Client: My target is the ribonuclease P protein component from Liberibacter: MSNICILKKRRQFALVKKGELRKGPFFSLEVLNNNNSNLLPRVGFTVTKKQGCAVERNRMRRRLKEAVRLCAEGVLKHGHDYVLIAKRDALFIPFKELCNHFVERVRRNKRSYYSGKNFSRKS

The starting nanobody is: EVQLLESGGGEVQPGGSLRLSCAASGFTVSDYAMSWYRQAPGKQREWVSEIVRYGITLYAESVKGRFTISRDNAKNTLYLQMSSLRAEDTAVYYCAKPSSRDYYHGDYHWGQGTLVTVKP

Computed backbone of the complex, before any changes:
Amino acid sequence: MSNICILKKRRQFALVKKGELRKGPFFSLEVLNNNNSNLLPRVGFTVTKKQGCAVERNRMRRRLKEAVRLCAEGVLKHGHDYVLIAKRDALFIPFKELCNHFVERVRRNKRSYYSGKNFSRKS
Amino acid sequence: EVQLLESGGGEVQPGGSLRLSCAASGFTVSDYAMSWYRQAPGKQREWVSEIVRYGITLYAESVKGRFTISRDNAKNTLYLQMSSLRAEDTAVYYCAKPSSRDYYHGDYHWGQGTLVTVKP
């Protein structure tokens, strides 16, 4: 598995928050295009304290991290930052469905939904 | 040279089944997150299903429970088994390969597509 760069710094999360927001019932997804296709994608995970106790919040983060680990290759774009903002129902959804929801959220706004005539920075 | 050759489309009545194939050459199917997309007349191409490198299979909500994606690594071929077909499944179906092995660079390689028509 390719290593995914993890967002850790508060400033990085603040920048991604200004990007596109894709809301969802198990997590919301923030997406920021850094306009540099040489950068590997970076992924951050957050959960507010109102979603649960520390043990529950850690489990939400772990489930989302595992979904990303297994499904991000071929899906996440170079030069993009992604933040998954966990919601409580991420504890309860079957894991395969969480993976499915992750990929669907990432692909909803991709130009690849068009006939392949939308060019990005790749040759 | 990357080539993707879809086949298996045709006409079918509602409730029927079809199996689509995508024979790949110029790359190894198991190295990539391979996808099926479809495009109905007058609509944008939409994601249908994906099999990631690790073998996890993923489906759009509209096809979940009715379609099954698979691959045969020995034949370097991607499949889509479609069942319980509905009129809204009528579309040209495309096999898609991302341009890079690890992460998506914003482009796909596409086949020419195979037409699936579900009679009303």

How does it sit?

Consultant: Every structure and outcome here is computed, with no experimental confirmation. Numbering runs sequentially along each chain, without an antibody scheme.

The binder's Y37 and Y108 hydrogen-bond to target R107, while its E50 forms a salt bridge there and its W47 lies against that helix. In CDR2, R53 pairs with target E73, and V52, Y54 and I56 cover target L70 and C71. CDR3 follows the target loop from G74 to H78, making backbone hydrogen bonds.

Client: What do Y104->E and G106->Q do in the first trial?

Consultant: Computed binding drops sharply. Binder Y104 originally rests against target G74, V75 and K77, while G106 has no stable partner. The variant cannot be placed reliably, and neither CDR3 mutation can be blamed alone.

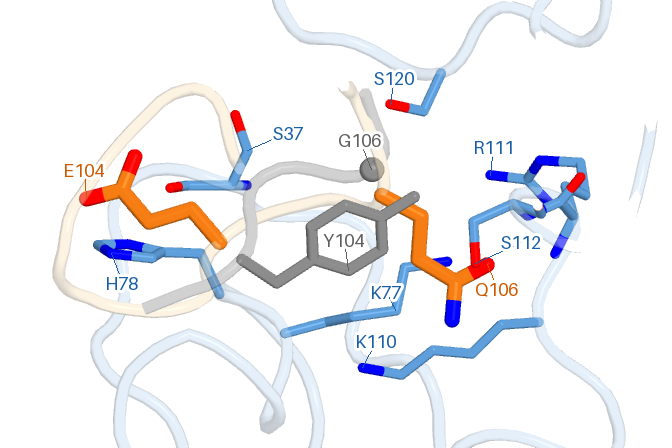
Y104->E and G106->Q near target K77 and H78, with old side chains gray, new ones orange and target residues blue. Dashes in these pictures mark polar contacts in a single prediction; the text counts only contacts that most of the models share.

Client: What about R53->Y?

Consultant: The calculation strongly disfavors it. No dependable pose emerges, plausibly because neutral tyrosine cannot replace arginine's salt bridge to target E73.

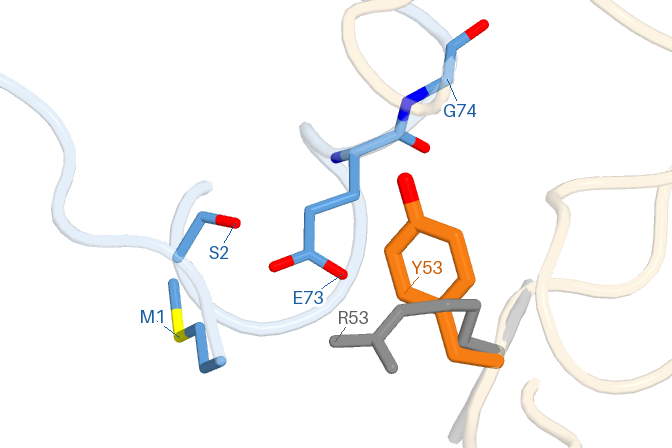
R53->Y beside target E73 and G74.

Client: And P98->I, in CDR3?

Consultant: Computed binding is about level. Isoleucine sits against target G74, which proline only grazes, and the pose shifts. Binder L58 gains target C71, but binder Y103 loses target N3, L40 and P41, so the changes may cancel.

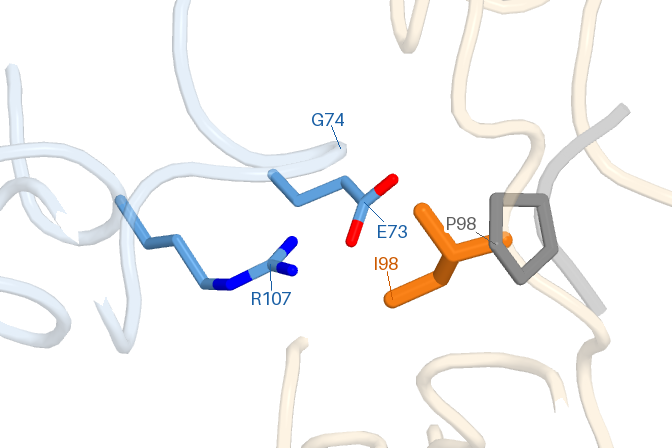
P98->I with target E73, G74 and R107.

Client: How does S35->P fare?

Consultant: It makes little difference to the calculation. Serine and proline at this CDR1 position both merely brush target R107.

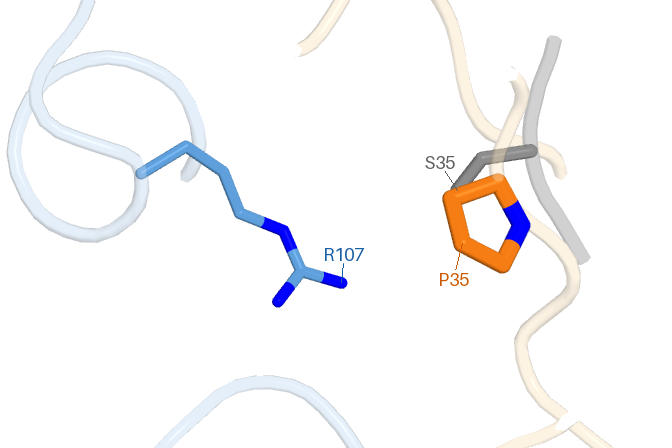
S35->P beside target R107.

Client: What happens with Y104->F and G106->A?

Consultant: The pair is heavily disfavored by the calculation. Phenylalanine keeps the ring that lies along target G74, V75 and K77, yet no reliable pose results. The missing hydroxyl or the loss of glycine's flexibility could matter; this trial cannot separate them.

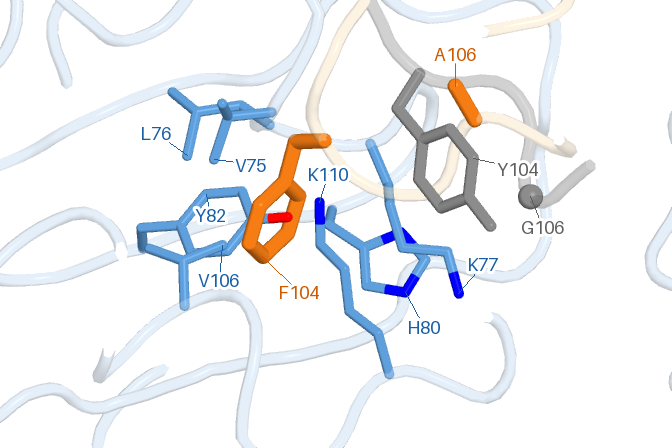
Y104->F and G106->A near target V75, L76 and K77.

Client: And P98->N with Y104->Q?

Consultant: Computed binding falls steeply. Two flexible polar residues replace a rigid proline and an aromatic ring beside target G74. Without a trustworthy pose, the cause stays open.

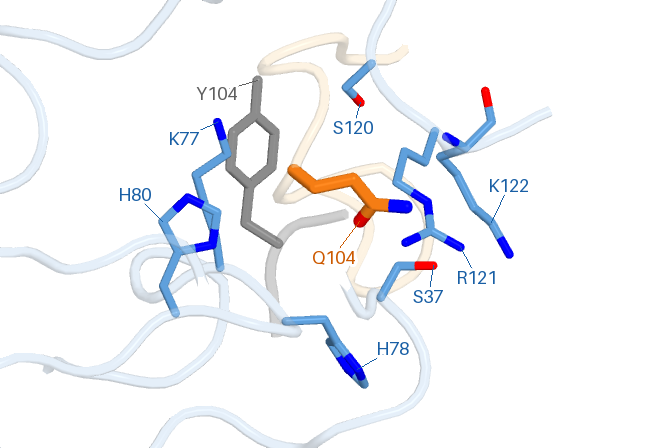
Y104->Q near target K77 and H78.

Client: What does I56->Y do in CDR2?

Consultant: It sends computed binding far down. Isoleucine fits against target L70, and the larger tyrosine may crowd that helix, though the variant's placement is too uncertain to tell.

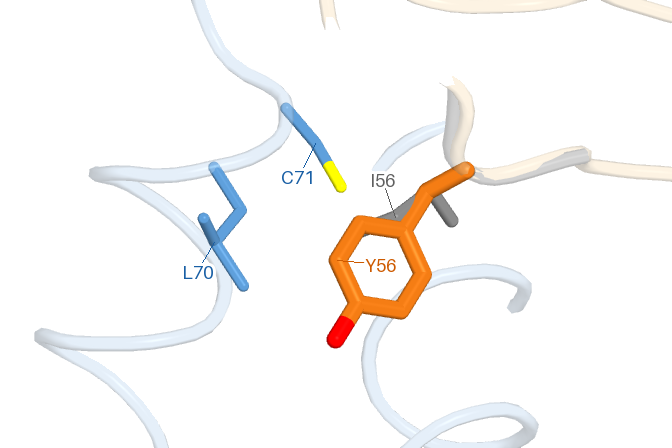
I56->Y beside target L70 and C71.

Client: How about P98->A alone?

Consultant: It is strongly disfavored by the calculation, with no convincing pose. Proline's faint contact with target G74 does not explain that. Since isoleucine is tolerated, nonpolar bulk here may help support CDR3.

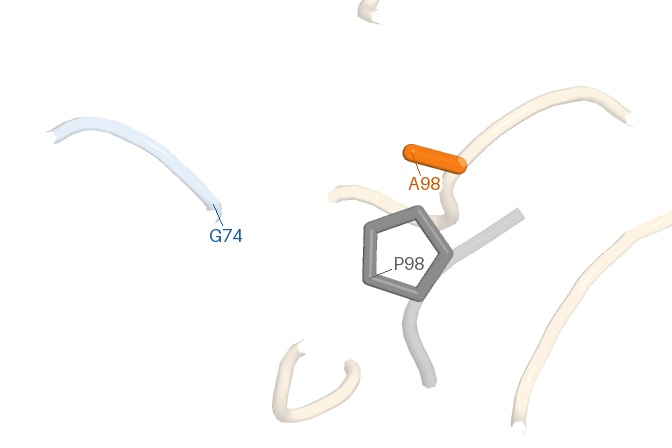
P98->A beside target G74.

Client: And Y54->A?

Consultant: Computed binding goes up, and this variant replaces the start as the parent sequence. Tyrosine leans on target L70, whereas alanine hardly reaches it. The pose shifts, with binder R53 settling against target E73 and binder Y103 leaving target L76. Removing the ring may let CDR2 seat more comfortably.

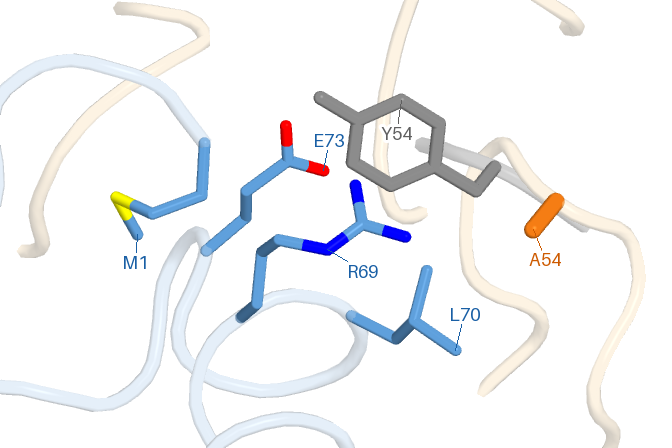
Y54->A with target R69, L70 and E73.

Client: On that parent sequence, what does V52->M do?

Consultant: Computed binding goes down. Valine only skims target L70 and C71 here. Methionine presses against C71, but the pose moves and binder I56 loses target L70, suggesting that the longer side chain gains its contact at a neighbor's expense.

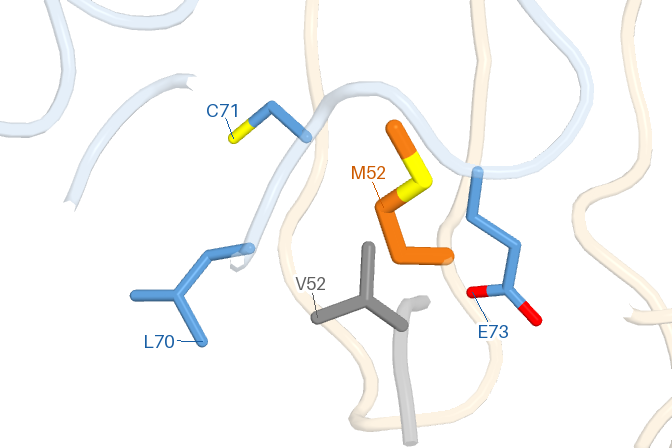
V52->M with target L70, C71 and E73.

Client: What about H105->L and Y108->Q?

Consultant: The calculation favors them, and both join the parent sequence. Binder position 105 trades histidine's hydrogen bond and packing with target H78 for contact with G74 and a backbone bond to L76, which binder Y104 gives up. Binder position 108 loses its hydrogen bonds to target G74 and R107 and finds no lasting partner. CDR3 may fit the loop better this way, but neither mutation earns separate credit.

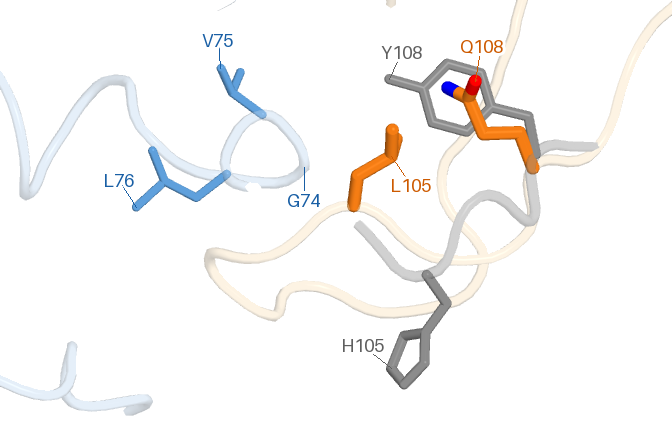
H105->L and Y108->Q with target G74, V75 and L76.

Client: And A33->L, R53->K, Y59->L and R101->G together?

Consultant: Computed binding plunges, leaving no credible pose. Binder A33, R53 and, faintly, R101 all meet target E73 in the parent sequence, while binder Y59 makes a backbone hydrogen bond to target N100. Lysine keeps the positive charge, but remodeling so much around E73 may disrupt that site.

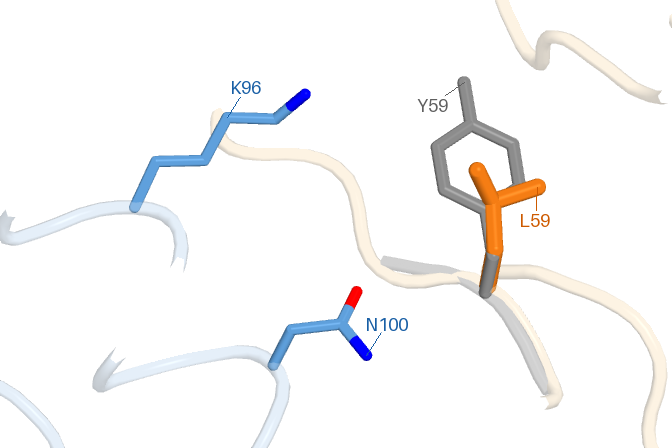
Y59->L near target K96 and N100.

Client: What comes of L58->V with Y104->V?

Consultant: Computed binding holds roughly steady, so the parent sequence stays. The smaller binder V58 keeps target N100 and V103 but loses C71 and C99. Binder V104 keeps target P41 and H78 but loses L40. New backbone bonds from binder Y103 to target G74 and V75 may compensate.

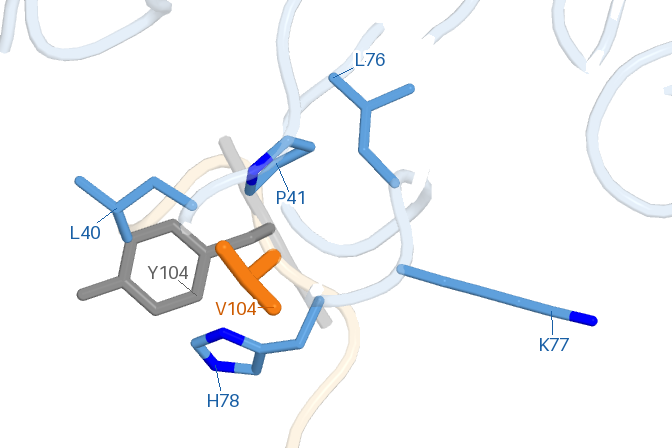
Y104->V with target L40, P41 and H78.

Client: How do V52->T, L58->V, P98->A and L105->D fare?

Consultant: The calculation disfavors them by a wide margin and gives no reliable pose. Polar groups replace nonpolar ones facing target C71 and G74, and binder L58 is shortened. P98->A, damaging alone in the starting design, is a suspect, though this trial does not isolate it.

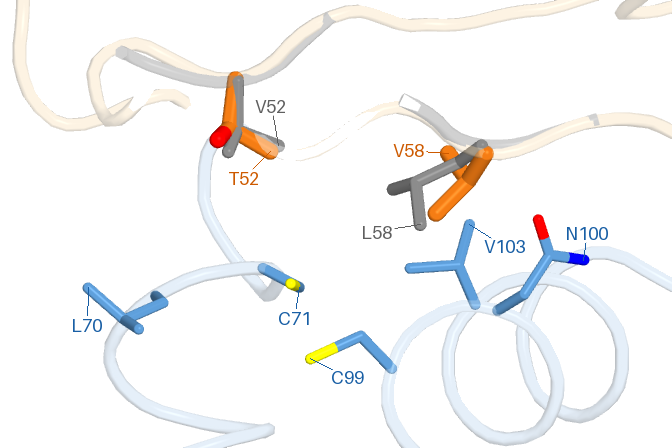
L58->V and V52->T near target C71, C99, N100 and V103.

Client: And E50->D, Y59->W, Y104->D and L105->H?

Consultant: Computed binding rises, and all four enter the parent sequence. Binder D50 keeps the salt bridge to target R107 despite its shorter reach. Binder W59 retains the backbone bond to target N100 and lays its broad ring against K96 and N100.

In CDR3, D104 exchanges tyrosine's packing against target L40, P41 and H78 for backbone bonds to L76 and H78 and contact with K77, whose positive charge may suit aspartate. The restored binder H105 leaves target G74 and L76 and regains H78. Elsewhere, binder W47, R53 and P98 add contacts while I56 and L58 lose some. The gain belongs to the whole set.

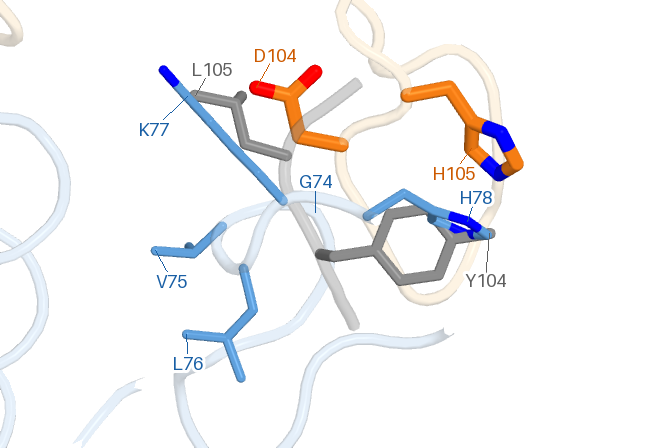
Y104->D and L105->H with target L76, K77 and H78.

Client: Which design ranks highest overall?

Consultant: The one carrying E50->D, Y54->A, Y59->W, Y104->D and Y108->Q: EVQLLESGGGEVQPGGSLRLSCAASGFTVSDYAMSWYRQAPGKQREWVSDIVRAGITLWAESVKGRFTISRDNAKNTLYLQMSSLRAEDTAVYYCAKPSSRDYDHGDQHWGQGTLVTVKP

Its computed binding is far above the starting design's, and its predicted interface is moderately confident.

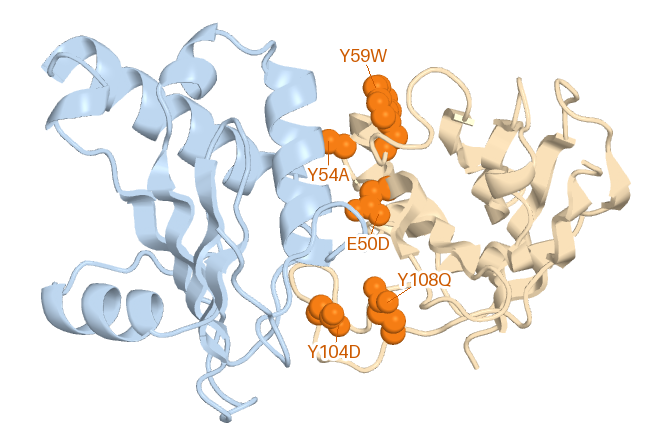
The whole final complex, with the target pale blue, the binder pale orange and side chains that differ from the start as orange spheres.

Client: So what does this target want from a binder?

Consultant: The predictions favor two charge pairs: binder R53 with target E73, and an acidic residue at binder position 50 with target R107, flanked by the binder's aromatic Y37 and W47.

Along the target helices, they favor medium-sized nonpolar side chains at binder positions 52, 56 and 58, small alanine at 54, and an aromatic ring at 59, although tryptophan is supported only in combination.

The target loop from G74 to H78 is held largely through backbone bonds from binder positions 102 and 104, with binder Y103 against target I4, L40 and P41, and binder H105 against target H78. Binder position 104 need not be aromatic, given suitable accompanying mutations.

In the binder, the predictions argue against tyrosine at 53 or 56, methionine at 52 and alanine at 98. Replacing G106 also deserves caution, though that evidence comes only from paired mutations.